# Nanobody mutations against a phage tail assembly protein

The nanobody covers a helical surface of a phage tail assembly protein from Hyphomicrobiales, along with the loop that ends the target chain. The sequence used may represent just one domain of the protein.

Target sequence: MSEPVKVKLSTTYKLAGVETDEITIREPKVADLITVESVSNGGGNNAVLTLMIAQLSGATQPEIAQFSISDYKRCSKIVTPFLIEASADGDA

Starting nanobody: QVQLVESGGGLVQAGGSLRLSCAASGYTDSIFFTGWYRQAPGKERELVAGIQNLFDKEYYADSVKGRFTISRDNAKNTVYLQMNSLKPEDTAVYYCAAVTLSGGRYKYWGQGTQVTVSS

Here is the predicted structure of the unmutated complex.
């Protein structure tokens, strides 16, 4: 059973209606990947990554988009292994 | 769509070095992560080393830490794997993979290049 990862942020943000300096990122399911791919509508890597962080934390994408670059990197470090492992073989 | 061409494989004696190259073409700006995987006969394909494009974060399997170094030349859209202190257990087909987050595709593979380390 995979436990969600708590990430300490550099400052307080309002996430999902709560003032916090911590975000909790759970392991993705296939449905999360499908949802993010559908919503991104051809957006670049940053758009997809912020959407995935939002999907896995319960925050909104606009809320994640307000993160400092350093806080974004902290979250991306947690999410990147999931995205690499969950990637299906490419089919043109 | 991303196309990948590996080169640099071959036969080398234990303790020797090889440098693998992975040249990318197509929608290369979409690449989020480039990695080297290897597969020995009867074993599953495993990630050996990789680099995340947005932040240049490098990833290494424990079995190659300190011996292998990944690097990226953005001007040439090429990722390199410098393999030093090679051991017979490093013998495998090495595959380059590019992971994208947009466009409905997550991972594209090259054709593979054989690395054989003789004792």
């Amino acid at each position: 059973m995979s436990e969600p990862v708590k990430v300490k942020l550099s400052t307080t943000y309002k996430l999902a209606g709560v003032e916090t300096d911590e975000i909790t990122i759970r392991e993705p399911k296939v449905a999360d990947l499908i949802t993010v791919e559908s919503v991104s509508n051809g957006g670049g890597n940053n758009a997809v990554l912020t959407l995935m962080i939002a999907q896995l934390s319960g925050a909104t994408q606009p809320e994640i988009a307000q993160f400092s670059i350093s806080d974004y990197k902290r979250c991306s470090k947690i999410v990147t292994p999931f995205l690499i492992e969950a990637s299906a073989d490419g089919d043109a | 769509q991303v196309q990948l061409v590996e080169s640099g494989g071959g036969l080398v004696q234990a303790g020797g070095s090889l440098r693998l190259s992975c040249a990318a073409s197509g929608y290369t700006d979409s690449i989020f992560f480039t990695g080297w995987y290897r597969q020995a006969p009867g074993k599953e394909r495993e990630l050996v080393a990789g680099i995340q494009n947005l932040f240049d974060k490098e990833y290494y399997a424990d079995s190659v830490k300190g011996r292998f170094t990944i690097s990226r030349d953005n001007a040439k859209n090429t990722v390199y794997l410098q393999m030093n202190s090679l051991k017979p257990e490093d013998t495998a087909v090495y595959y380059c993979a590019a992971v994208t987050l947009s466009g409905g595709r997550y991972k594209y593979w090259g054709q593979g290049t054989q690395v054989t380390v003789s004792s």

Every structure and every effect on binding described here comes from computation, with no experiment behind it. Numbering runs sequentially along each chain and follows no antibody scheme. All mutations are in the nanobody, and each trial starts from, and is compared with, the best design so far, called the incumbent.

Trial 1. With Gln52→Glu in CDR2 and Ser102→Val and Tyr106→Lys in CDR3, predicted affinity is higher. Ser102 hydrogen-bonds to the backbone of target Gly43, whereas Val102 rests on target Gly44, whose lack of a side chain may leave room for a small nonpolar group. Positions 52 and 106 give up only marginal contacts. No mutation can be credited separately, and all three carry forward.

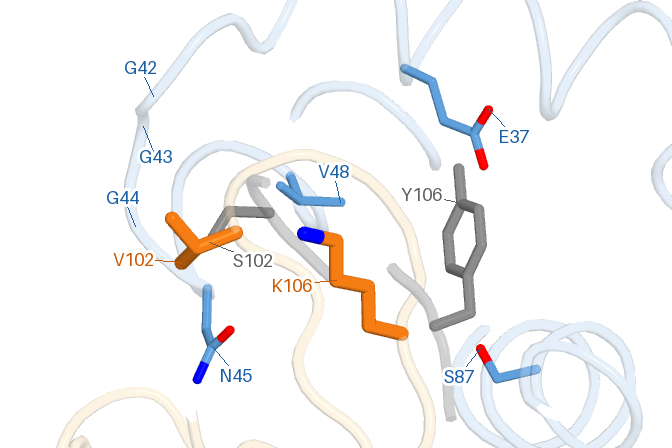
Ser102→Val and Tyr106→Lys, with old side chains gray, new ones orange, and target residues including Gly43, Gly44 and Ser87 blue. The close-ups each come from a single predicted structure, whose polar contacts are dashed; a bond that most other predictions lack is treated as absent in the text.

Trial 2. Val99→Ile in CDR3 is expected to help. Both side chains lie against target Ser87, and the extra carbon may fill that space better. Elsewhere, binder Phe32 and Arg105 gain contacts with target Leu83, although Arg105 loses its salt bridge to target Glu37. This design becomes the incumbent.

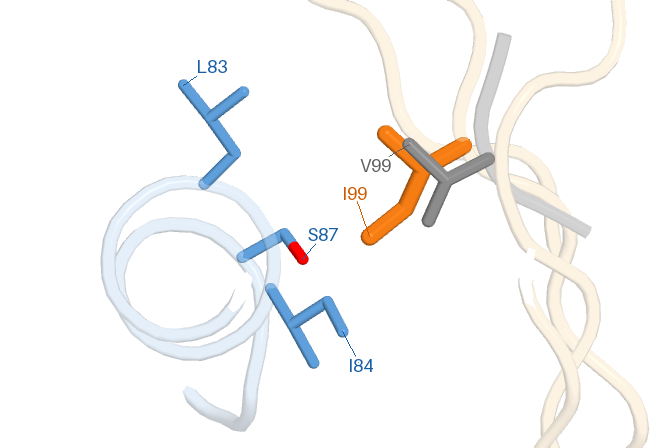
Val99→Ile beside target Leu83, Ile84 and Ser87.

Trial 3. Phe55→Trp in CDR2, with Ile99→Phe and Arg105→Tyr in CDR3, sends computed binding sharply down. Trp55 trades target Ser76 for Ile69, Phe99 adds target Ile84, and Tyr105 reaches target Leu33 and Glu37. Meanwhile binder Phe32 leaves target Asn45, and binder Leu54 leaves target Leu49. The bulky rings may gain their contacts at the expense of the overall fit. The incumbent stays.

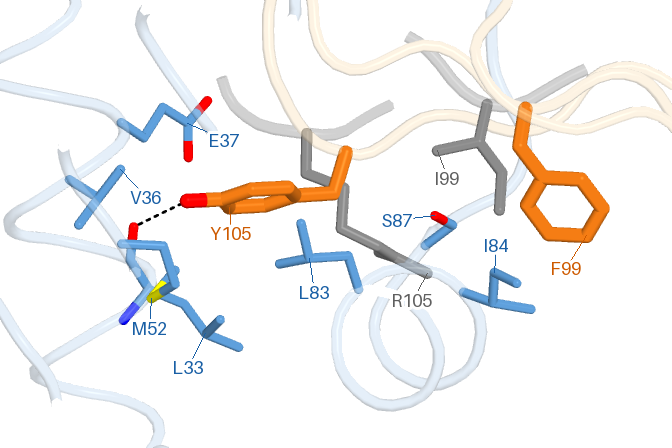
Arg105→Tyr and Ile99→Phe with target Leu33, Glu37, Leu83, Ile84 and Ser87.

Trial 4. The design carrying Ser30→Leu in CDR1 and Phe55→Asp is less likely to bind, by the model. Phe55 sits against target Tyr72, Lys73 and Ser76, and aspartate exchanges that patch for a salt bridge to target Lys77. Leu30 adds a backbone hydrogen bond to target Asn45. These polar gains apparently do not repay the loss of the ring, and neither mutation is kept.

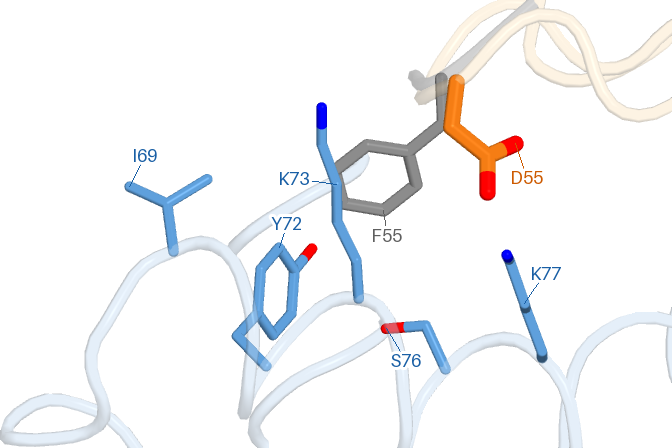
Phe55→Asp near target Tyr72, Lys73, Ser76 and Lys77.

Trial 5. Ser30→Tyr and Ile99→Phe together are predicted to destabilize the complex greatly. In the incumbent, Ser30 grazes target Asn45 and Ile99 meets target Ser87. The variant cannot be placed reliably, so its contacts offer no explanation. Phe99 also appears in trial 3, which casts suspicion on a ring here without isolating its effect. The pair is dropped.

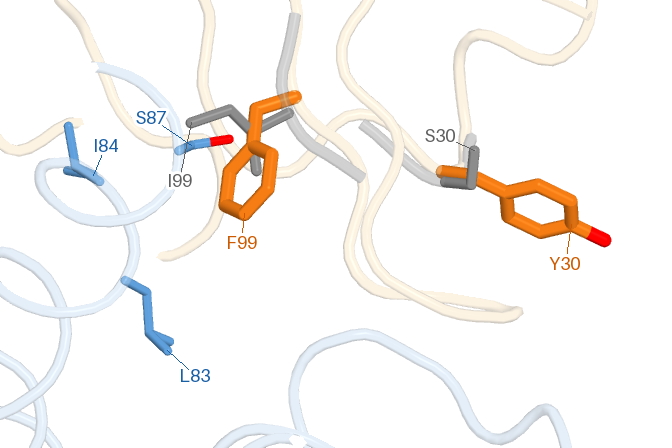
Ile99→Phe and Ser30→Tyr, shown with target Leu83, Ile84 and Ser87.

Trial 6. Asn53→Ile in CDR2 and Arg105→Ile leave predicted affinity about the same. Position 53 has no lasting target contact in either form. Arg105 hydrogen-bonds to target Ser87 and the backbone of Leu83, while Ile105 leans on Ser87 and pairs its backbone with that of target Ala88. Gains and losses seem to cancel, and the incumbent stands.

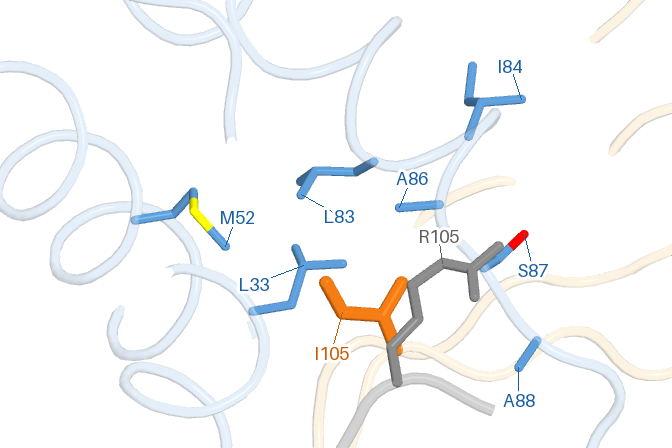
Arg105→Ile among target Leu83, Ala86, Ser87 and Ala88.

Trial 7. After Phe32→His, Leu54→Gln, Tyr59→Leu and Gly104→Asn, spread over all three CDRs, predicted affinity is far lower. In the incumbent, Phe32 covers target Asn45, Thr80 and Leu83, Leu54 meets target Asn45 and Leu49, and Tyr59 lies on target Thr80 and Ile84. Polar replacements at 32 and 54 may weaken this packing, but no dependable arrangement of the variant emerges to confirm it. None is retained.

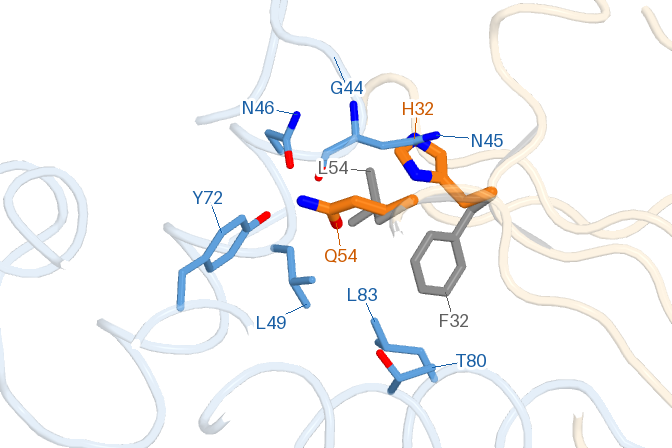
Leu54→Gln and Phe32→His overlaid on the incumbent's pose, with target Asn45, Leu49, Thr80 and Leu83.

Trial 8. The combination of Phe32→Gly, Leu54→Gly, Arg105→Leu and Lys107→Arg is expected to hurt severely. Glycine removes the two nonpolar side chains lying against target Asn45 and probably loosens their loops. The other mutations alter residues that touch target Ser87. The model cannot settle where this variant sits, so the cause remains uncertain and the incumbent is unchanged.

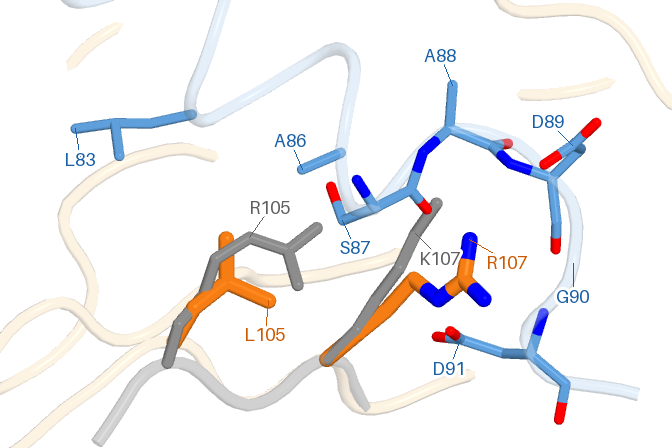
Arg105→Leu and Lys107→Arg overlaid on the incumbent's pose, beside target Leu83 and Ala86 through Asp91.

Trial 9. With Lys57→Leu in CDR2 and Arg105→Ile, computed binding goes up. Lys57 has no stable partner, but Leu57 nestles against target Lys73 and Lys77. Leucine plausibly suits their hydrocarbon stems while removing a repelling positive charge. Ile105 contacts target Leu83 and Ser87 and again pairs with the Ala88 backbone. Its presence in the neutral trial 6 points toward Leu57 as the source of the gain, though neither is tested alone. Both enter the incumbent.

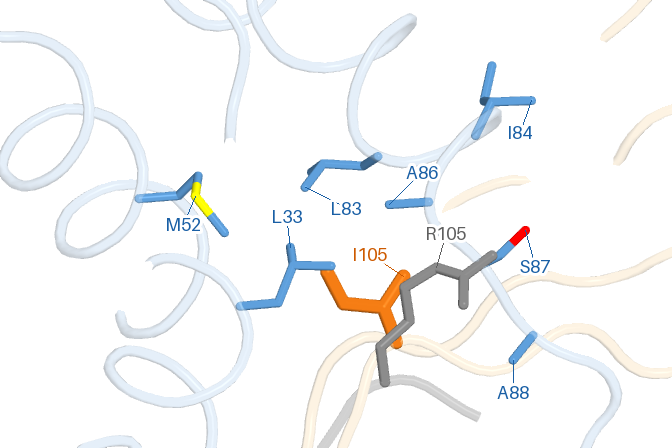
Arg105→Ile with target Leu83, Ile84, Ser87 and Ala88.

Trial 10. Asp29→Asn in CDR1 is expected to make little difference. Either residue only brushes target Asn45, so the charge at this edge seems unimportant. The incumbent keeps Asp29.

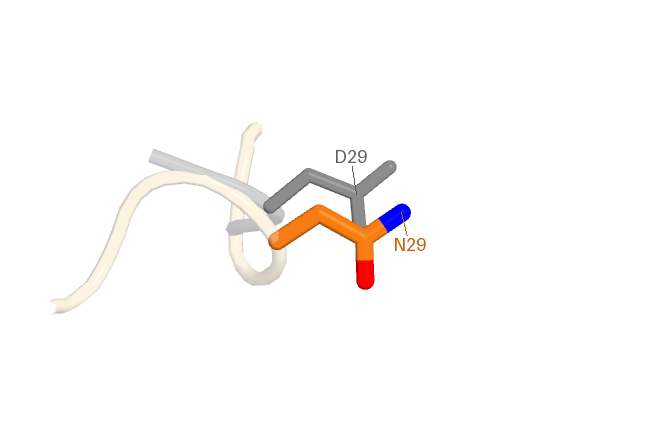
Asp29→Asn, with no target residue near enough to be drawn.

Trial 11. Phe55→Ser is predicted to destabilize the complex. Serine still touches target Lys73 and makes a backbone hydrogen bond to it, but loses target Tyr72 and Ser76. This single mutation supports the inference from trial 4 that a small polar residue cannot replace the ring's broad contact with the helix. Phe55 stays.

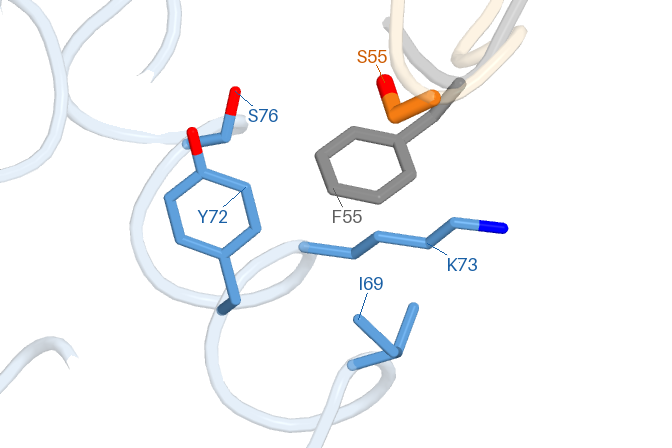
Phe55→Ser beside target Ile69, Tyr72, Lys73 and Ser76.

Trial 12. Leu101→Tyr and Lys107→Thr, both in CDR3, make the nanobody much less likely to bind, by the model. Leu101 fits among target Asn45, Val48 and Leu83, and tyrosine keeps only the latter two. Thr107 reaches target Ser87 and Asp91 but lacks the backbone pairing that Lys107 makes with target Ala88 and Gly90. Either loss could matter, and both mutations are discarded.

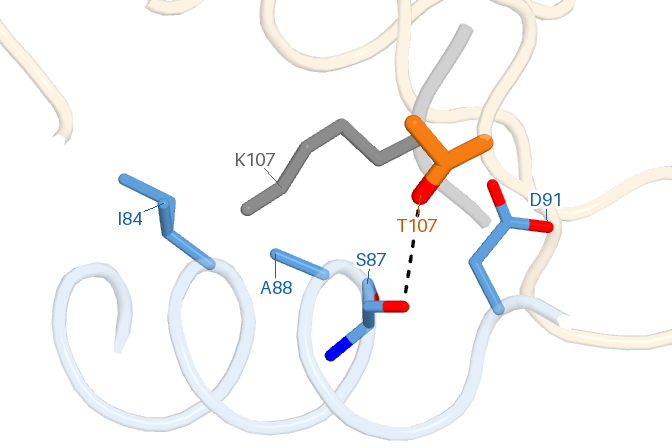
Lys107→Thr near target Ile84, Ser87, Ala88 and Asp91.

Trial 13. For Leu101→His with Tyr108→His, also in CDR3, computed binding goes down steeply. His101 gains hydrogen bonds to target Asn45 and the Gly43 backbone but loses target Leu83, as does binder Ile105. His108 gives up the tyrosine's contact with target Gly90. New hydrogen bonds again appear to be poor compensation for lost packing. The incumbent holds.

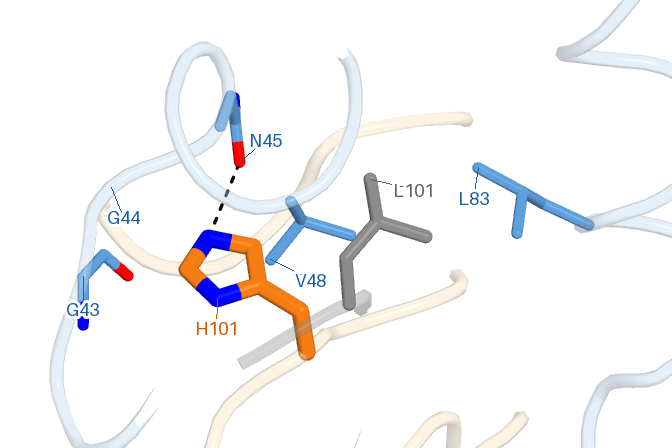
Leu101→His among target Gly43, Gly44, Asn45, Val48 and Leu83.

Trial 14. Phe55→Gly, Leu57→Gly, Leu101→Phe and Ile105→Met give a far lower predicted affinity. The glycines strip away the side chains covering target Tyr72, Lys73, Ser76 and Lys77, while the other mutations reshape two neighbors of target Leu83. Lost packing is a plausible cause, but the variant's placement is too uncertain to read new contacts. The set is rejected.

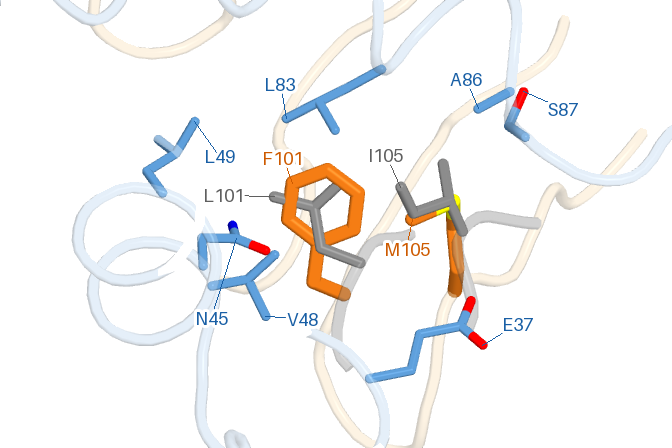
Ile105→Met and Leu101→Phe with target Asn45, Val48, Leu83 and Ser87.

Trial 15. Ser30→Leu, Glu52→Gln, Asn53→Ile and Lys107→Arg are together predicted to stabilize the complex. Arg107 preserves the backbone pairing with target Ala88 and Gly90, and adds a hydrogen bond to target Ser87 and a salt bridge to Asp89. Where Glu52 only skims target Ser76, the restored Gln52 hydrogen-bonds to target Thr80. Leu30 bonds through its backbone to target Asn45, and Ile53 has no steady partner. The gain may come from adding polar bonds while the main packing survives. All four carry forward.

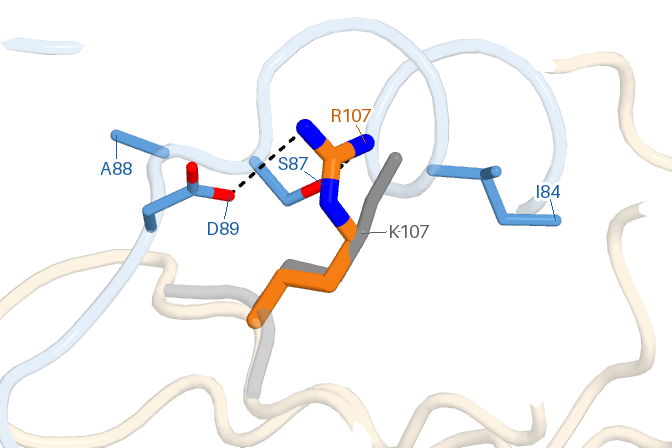
Lys107→Arg beside target Ile84, Ser87, Ala88 and Asp89.

Trial 16. Reverting three positions, with Ile99→Val, Val102→Ser and Arg107→Lys, leaves computed binding roughly level. Val99 loses target Ile84 and Lys107 lacks the salt bridge to target Asp89, while Ser102 swaps contact with target Gly44 for hydrogen bonds to the Gly42 and Gly43 backbone. These shifts may offset one another, and the salt bridge appears dispensable. The incumbent remains.

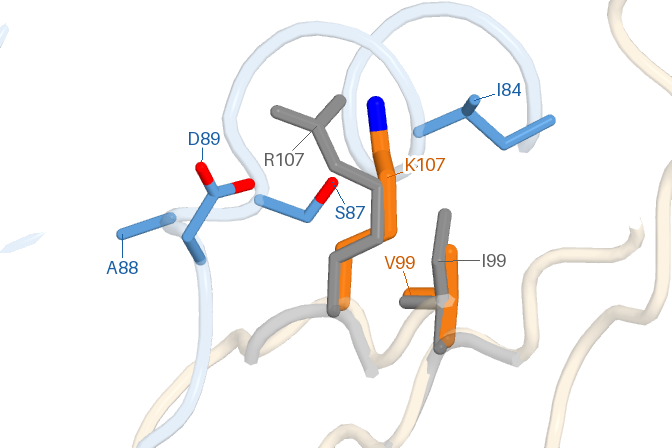
Arg107→Lys and Ile99→Val with target Ile84, Ser87, Ala88 and Asp89.

The best design is that of trial 15. Relative to the start it carries Ser30→Leu, Asn53→Ile, Lys57→Leu, Val99→Ile, Ser102→Val, Arg105→Ile, Tyr106→Lys and Lys107→Arg. Its predicted affinity is far higher than the starting nanobody's, and its interface is modelled with confidence.

Final nanobody: QVQLVESGGGLVQAGGSLRLSCAASGYTDLIFFTGWYRQAPGKERELVAGIQILFDLEYYADSVKGRFTISRDNAKNTVYLQMNSLKPEDTAVYYCAAITLVGGIKRYWGQGTQVTVSS

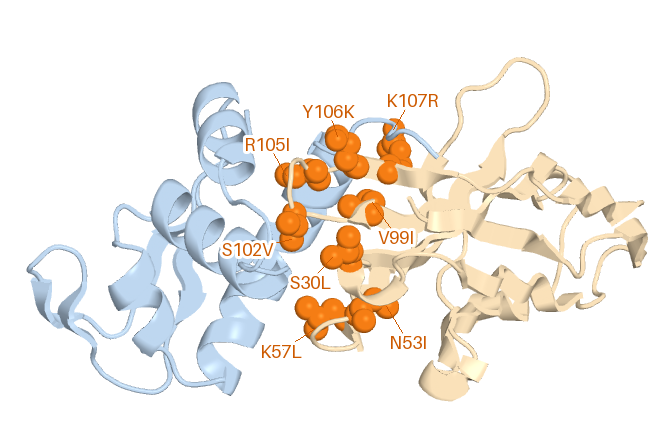
The whole final complex, with the target pale blue, the nanobody pale orange, and side chains that differ from the start as orange spheres.

Across the target's helices, the predictions favor nonpolar side chains of fitting size. Binder Phe32 and Leu101 span target Asn45 and Leu83, binder Phe55 and Leu57 cover the patch around target Lys73, and binder Ile99 meets target Ile84 and Ser87. Single mutations support phenylalanine over serine at 55 and isoleucine over valine at 99, while the other preferences rest on combined changes.

Along the target's terminal loop, the predictions favor backbone pairing with Ala88 and Gly90 through binder positions 105 and 107, with isoleucine at 105 and either arginine or lysine at 107. They disfavor designs that put glycine or polar residues at binder positions 32, 54 and 55, or rings at 99 and 101. Added hydrogen bonds and salt bridges appear useful only when the nonpolar packing is preserved.